# Designing a minibinder for a plant ACT-like domain protein

The target is a plant bHLH transcription factor ACT-like domain-containing protein from Mesangiospermae.

Target sequence: MQVSVSSVELEKKRGFRINVSMEKSQPELLTSVLEAFEELGLDVLDADVSCADDTAFRLEALGSSQSEAAERSVDEQMVRHAVLQAIKKCMDGSSI

Starting binder sequence: MLRILIEIVRTFFALREIILSLPGVDIEIIFIVKDDGKNILVEIRITYDPKTGILKNEIKLVEIDDDGKPVGKPPYMRVIYEDPKAKKHN

The two are predicted to dock like this:
Amino acid sequence: MQVSVSSVELEKKRGFRINVSMEKSQPELLTSVLEAFEELGLDVLDADVSCADDTAFRLEALGSSQSEAAERSVDEQMVRHAVLQAIKKCMDGSSI
Amino acid sequence: MLRILIEIVRTFFALREIILSLPGVDIEIIFIVKDDGKNILVEIRITYDPKTGILKNEIKLVEIDDDGKPVGKPPYMRVIYEDPKAKKHN
């Protein structure tokens, strides 16, 4: 499992390039990651997602802050942690 | 705009099993919604090819002005889902 986040400049806004690569996938994984973005106050500008039932999940997304307050309060580590937490919760919660 | 995207993705996965049971799908859905005082053009293309097992959901969410022209970069999401079981349907 790999989750990488890097900062990018988007029309004088702080943005993030997010990459997720996993060897296992679940149906709710994508929506869980997107909800993590929403909780951080991010918008998705562009995303490509590839998944299969039982093998791979790949997401490459370009996100930006919805507000100046979110731009000031959100950094790469917070985005990475939020995505990791969303994945962990989704994968662990599958037993219930 | 992100909430719109989340609901589209949720609906796509909820319908996945039905779509995979069909002998092929090619559907295009286009509509406009108002989000935070802005007009958002939503374009959704869902395709399923049972020979390859590839199910695709291409989502475009673009803000438009009063003339219907895109404002800024066109945001979009592409979801490609490959169902290994679809190869058994030939």

All structures and binding outcomes here come from computation, not from measurement.

## The binder's first helix and pairing strand

Problem 1. Is the combination of binder swaps I6Y and I80D harmful or helpful?

Solution. Very harmful, according to the prediction. On the binder's helix, I6 rests against target L34, E35 and E38, whereas tyrosine meets T31 and E35. Binder R3 and R10 lose their salt bridges, although R16 gains one to target D53. On the strand, D80 keeps a backbone hydrogen bond to target V49 but loses the one to C51. Either swap could be responsible, and the starting design remains the running best.

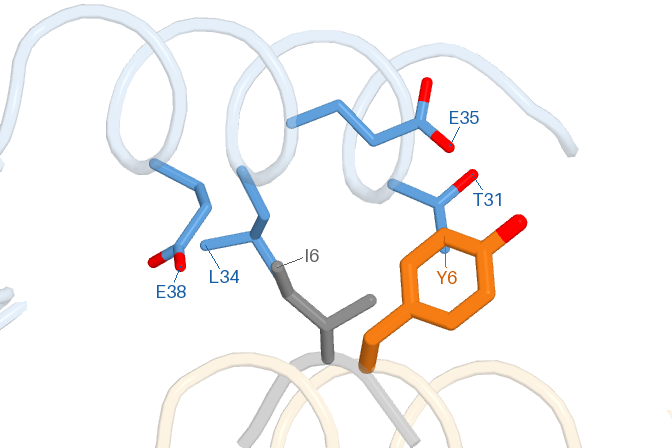
Binder swap I6Y near target T31, L34, E35 and E38, with the old side chain gray, the new one orange and target residues blue. In every panel, a dashed line is a polar contact in that particular model; the discussion ignores those that don't recur across predictions.

Problem 2. Is the S21K variant a poorer binder of the target than the running best?

Solution. No, it is predicted to be equivalent. Neither serine nor lysine makes lasting contact with the target from this helix position, which probably explains the tolerance. The swap is not kept.

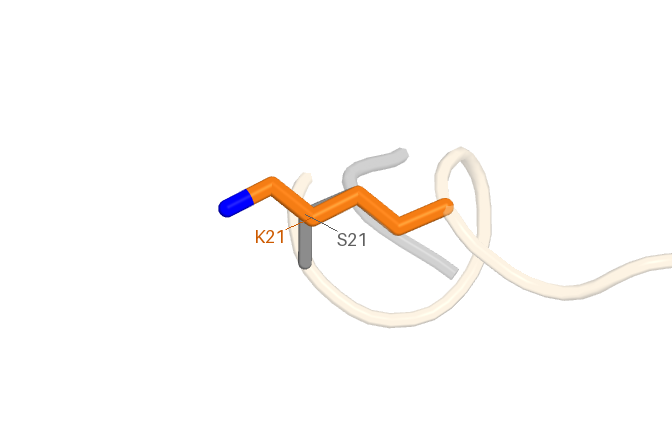
Binder swap S21K, with no target residue near enough to draw.

Problem 3. Estimate whether K73R with P75L improves, impairs, or maintains binding.

Solution. It is predicted to improve binding. Binder K73, in a loop, had no regular partner, but arginine lies against target L45 and forms a salt bridge with D46. On the strand, P75L trades contact with target L45 for V44. Both the charge pairing and the nonpolar contact are plausible contributors, and this round cannot separate them. Both swaps enter the running best.

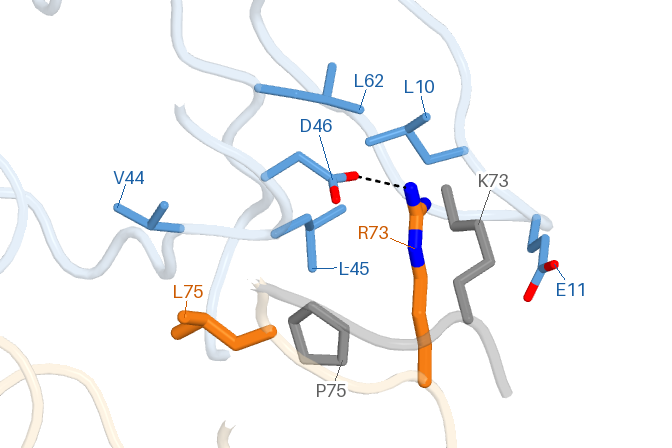
Binder swaps K73R and P75L, with target residues including V44, L45 and D46.

## Along the target's helix

Problem 4. Is L5F with R16L harmful or helpful?

Solution. Neither, the prediction suggests. Binder L5 touched target L34, while phenylalanine only grazes V44. Leucine at binder position 16 gives up arginine's contact with target P27. Neither original contact seems essential, and the running best stands.

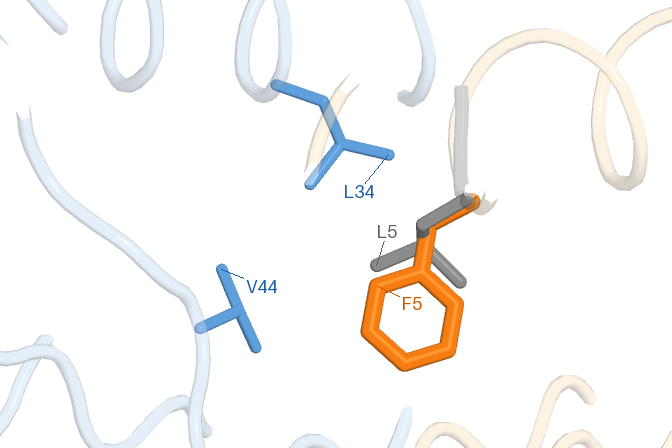
Binder swap L5F beside target L34 and V44.

Problem 5. Is the variant with R3E and F13I a poorer binder than the running best?

Solution. Yes, it is predicted to be poorer. Binder R3 formed salt bridges with target E35 and E38, and glutamate instead puts a negative charge beside E38. Binder F13 lay against target L30 and C51, while the smaller isoleucine meets P27. Charge repulsion and lost nonpolar packing may both matter. The pair is dropped.

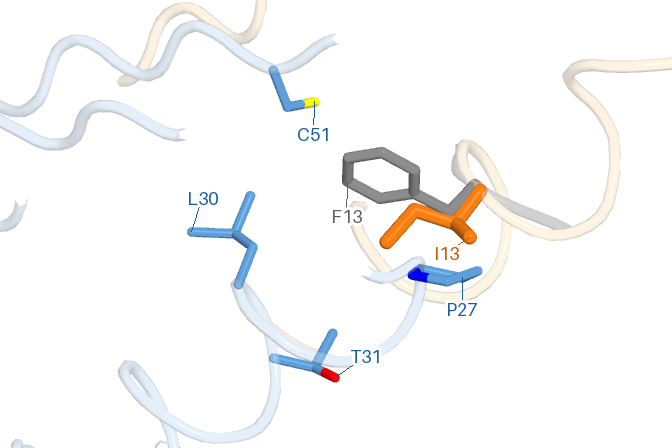
Binder swap F13I among target P27, L30, T31 and C51.

Problem 6. Estimate whether I6R with R16S improves, impairs, or maintains binding.

Solution. It is expected to impair binding. Binder R6 still touches target L34 and makes a salt bridge with E38, but binder R3 and R10 lose their bridges to the target's glutamates. Serine at binder position 16 loses contact with target P27. The added arginine may compete with its neighbors for the same acidic partners, though its effect is not isolated. Neither swap is kept.

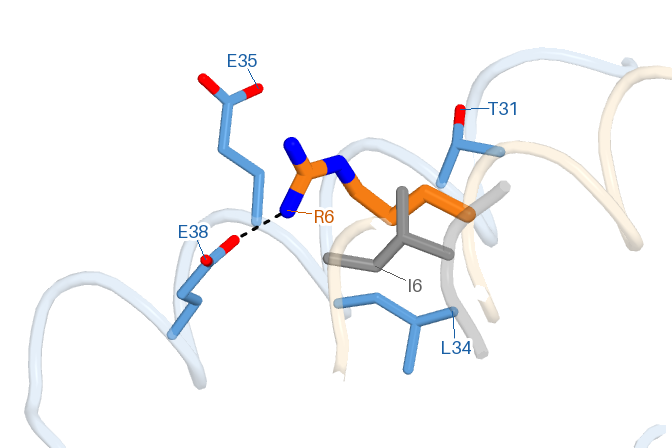
Binder swap I6R beside target T31, L34, E35 and E38.

Problem 7. Is I6R with I80T harmful or helpful?

Solution. Neither, as modelled. Binder R6 again pairs with target E38, and binder R3 and R10 again let go of target E35. This time, however, the bridge from binder R3 to target E38 survives, and binder R16 is unchanged. Binder T80 preserves the backbone bonds to target V49 and C51. Any of these differences might explain the contrast with round 6. The running best stays.

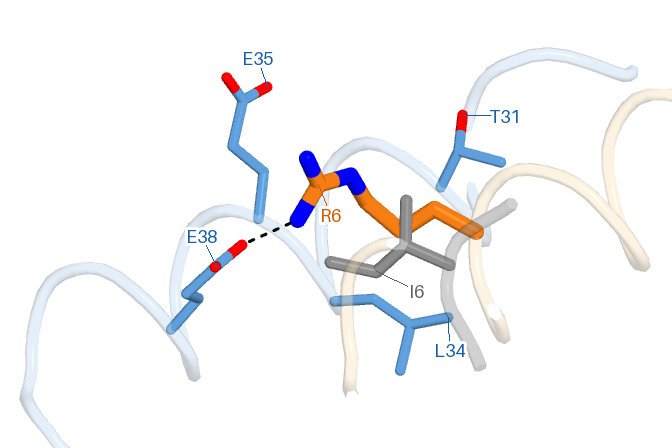
Binder swap I6R facing target T31, L34, E35 and E38.

Problem 8. Is the R3K variant a poorer binder than the running best?

Solution. No, its computed binding is equivalent. Lysine retains the salt bridge to target E38, though not the one to E35. A positive charge that reaches E38 therefore seems sufficient here. The running best keeps R3.

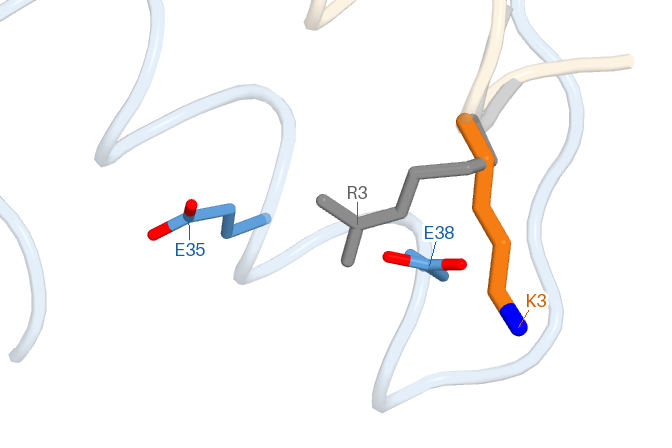
Binder swap R3K near target E35 and E38.

## The loop beyond the strand

Problem 9. Estimate whether P84Q improves, impairs, or maintains binding.

Solution. It is predicted to maintain binding. Binder P84 leans on target D53, and glutamine touches the adjacent A52 instead. Exchanging one loop contact for another appears to matter little, and the swap is not adopted.

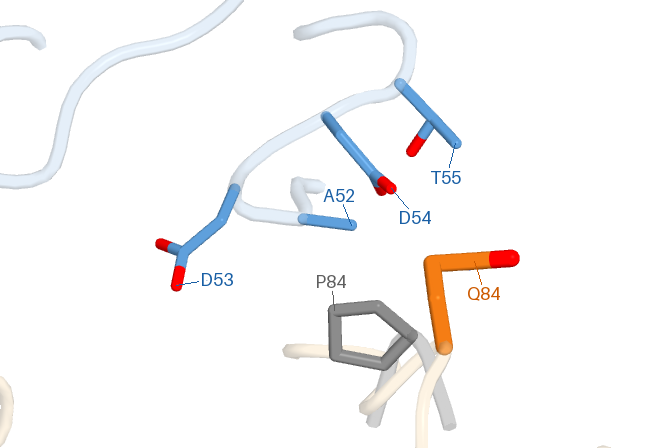
Binder swap P84Q near target A52, D53, D54 and T55.

## The nonpolar face of the binder's helix

Problem 10. Is V9I harmful or helpful?

Solution. Neither, by prediction. Valine and isoleucine both sit against target L30 and T31. Both are branched and nonpolar, and the extra carbon seems to fit without finding a new partner. Binder V9 stays.

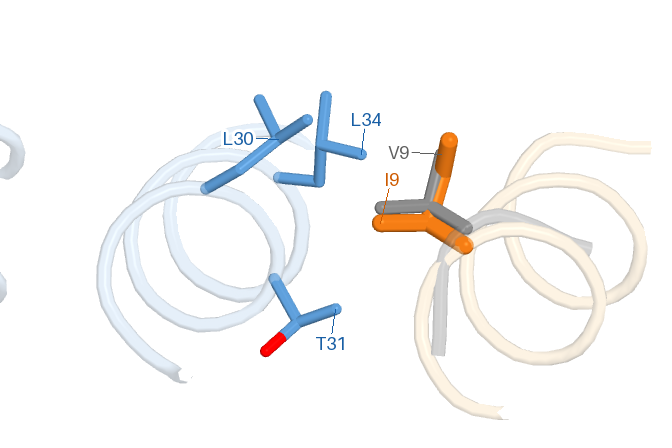
Binder swap V9I beside target L30, T31 and L34.

Problem 11. Is the variant with I6R and F13M a poorer binder than the running best?

Solution. Yes, its modelled binding is poorer. Binder R6 pairs with target E38 while the bridges to E35 disappear, as in round 7. Methionine only brushes target P27 and C51, where the phenylalanine ring packed against L30 and C51. Binder R16 also loses target P27. Since I6R was tolerated in round 7, losing the ring is a reasonable suspect, though an unproven one. The pair is discarded.

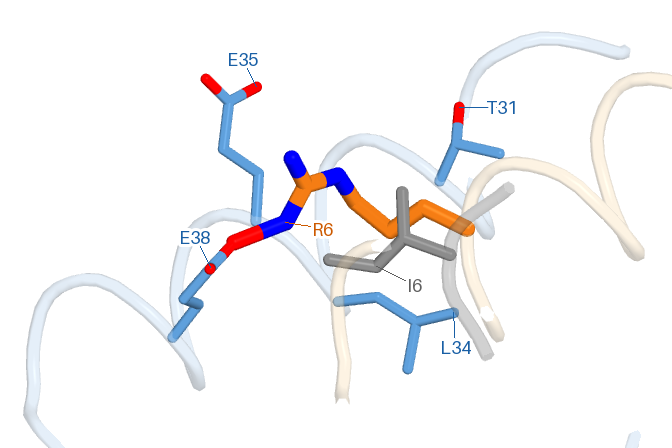
Binder swap I6R with target T31, L34, E35 and E38.

Problem 12. Estimate whether I6Y with F13L improves, impairs, or maintains binding.

Solution. It is predicted to impair binding. Tyrosine makes a hydrogen bond to target E35 but, as in round 1, leaves L34 and E38. Binder R3 loses its salt bridges, and binder L13 only skims target P27. The new polar contact apparently cannot offset these losses, so the running best is unchanged.

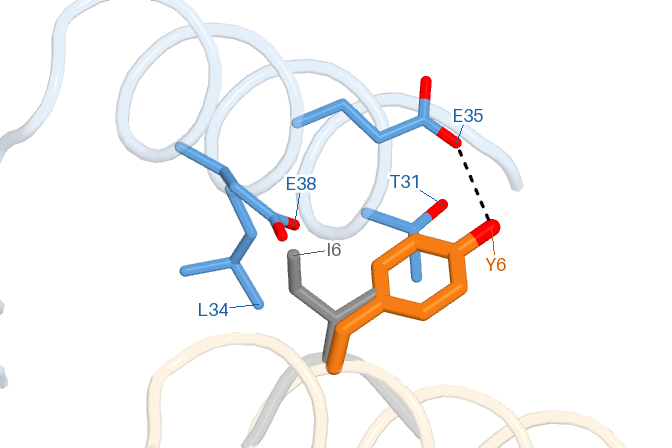
Binder swap I6Y among target T31, L34, E35 and E38.

Problem 13. Is L5W harmful or helpful?

Solution. Neither, the computation suggests. Tryptophan settles against target V44 rather than L34, which binder L2 now touches. Together with round 4, this suggests that binder position 5 has room for a large ring but gains little from it. Binder L5 is retained.

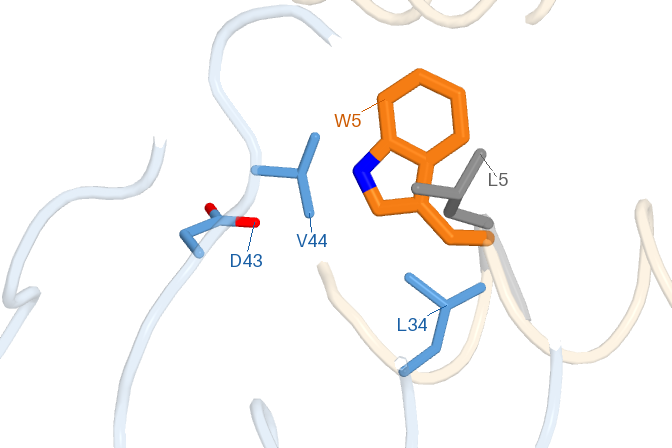
Binder swap L5W near target L34, D43 and V44.

## Along the target's strand

Problem 14. Is the Y76L variant a poorer binder than the running best?

Solution. No, it is expected to bind about as well. This binder position forms hydrogen bonds with target L45 and A47 through its backbone, and leucine preserves them. That probably explains why the ring is dispensable. The swap is not carried forward.

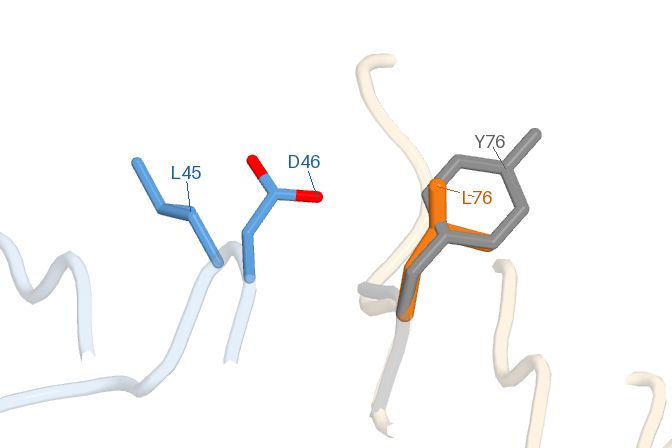
Binder swap Y76L beside target L45 and D46.

Problem 15. Estimate whether R3Y with V79Y improves, impairs, or maintains binding.

Solution. It impairs predicted binding. Uncharged binder Y3 cannot form arginine's salt bridges and hardly reaches target E38. Binder Y79 keeps target V49 but exchanges L30 for C51, while binder M77 loses target L34. A new bridge joins binder R78 to target D46, yet the lost charge, the added bulk or both seem to outweigh it. Neither swap is kept.

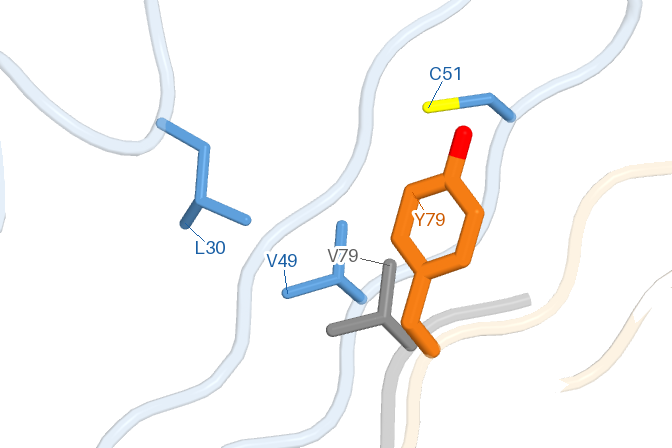
Binder swap V79Y among target L30, V49 and C51.

Problem 16. Is L75R harmful or helpful?

Solution. Helpful, according to the prediction. Leucine touched target V44, whereas arginine forms a salt bridge with target D43 and lies along L45. Arginine probably suits this spot because its hydrocarbon stem can cover a nonpolar neighbor while its charged tip reaches the aspartate. Made alone, the swap earns the credit and joins the running best.

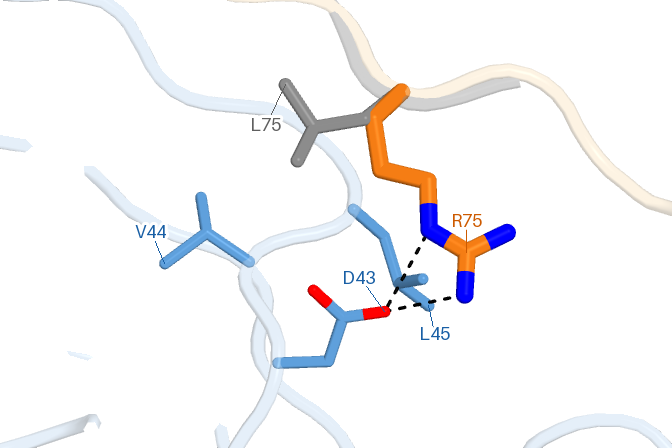
Binder swap L75R beside target D43, V44 and L45.

## The whole interface

The overall best design comes from round 16 and carries K73R and P75R relative to the start. It is predicted to bind far better than the starting design, and its interface is modelled with confidence.

Final binder sequence: MLRILIEIVRTFFALREIILSLPGVDIEIIFIVKDDGKNILVEIRITYDPKTGILKNEIKLVEIDDDGKPVGRPRYMRVIYEDPKAKKHN

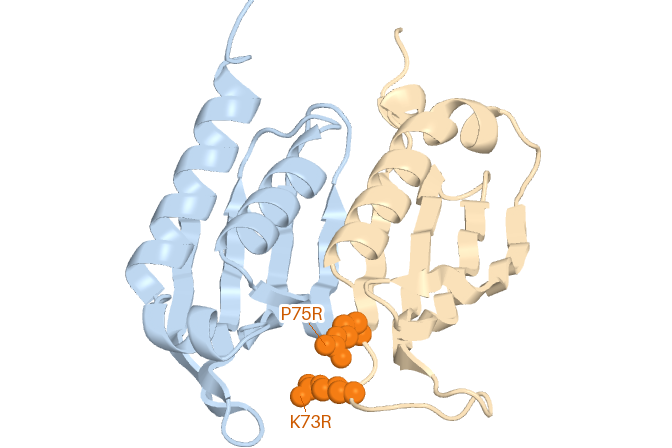
The final complex, with the target pale blue, the binder pale orange and the side chains changed from the start as orange spheres.

The predictions favor a binder helix with nonpolar side chains at positions 2, 6, 9 and 13, covering target L30, L34, F37 and their neighbors. Positive charges at binder positions 3 and 10 complement target E35 and E38. Arginine or lysine serves at position 3, and every variant that lost its bridge to target E38 fared worse, though each carried two swaps.

They also favor a binder strand whose backbone at positions 76, 78, 80 and 82 pairs with target L45 through C51, with nonpolar binder M77 and V79 packed alongside. The clearest single gain is arginine at binder position 75, facing target D43. Arginine at position 73 may help too.

Binder positions 5, 21, 76 and 84 tolerate the swaps tried without benefiting. On the evidence of paired swaps only, the predictions discourage removing the positive charge at position 3, replacing F13, placing tyrosine at position 6 or 79, and placing aspartate at position 80.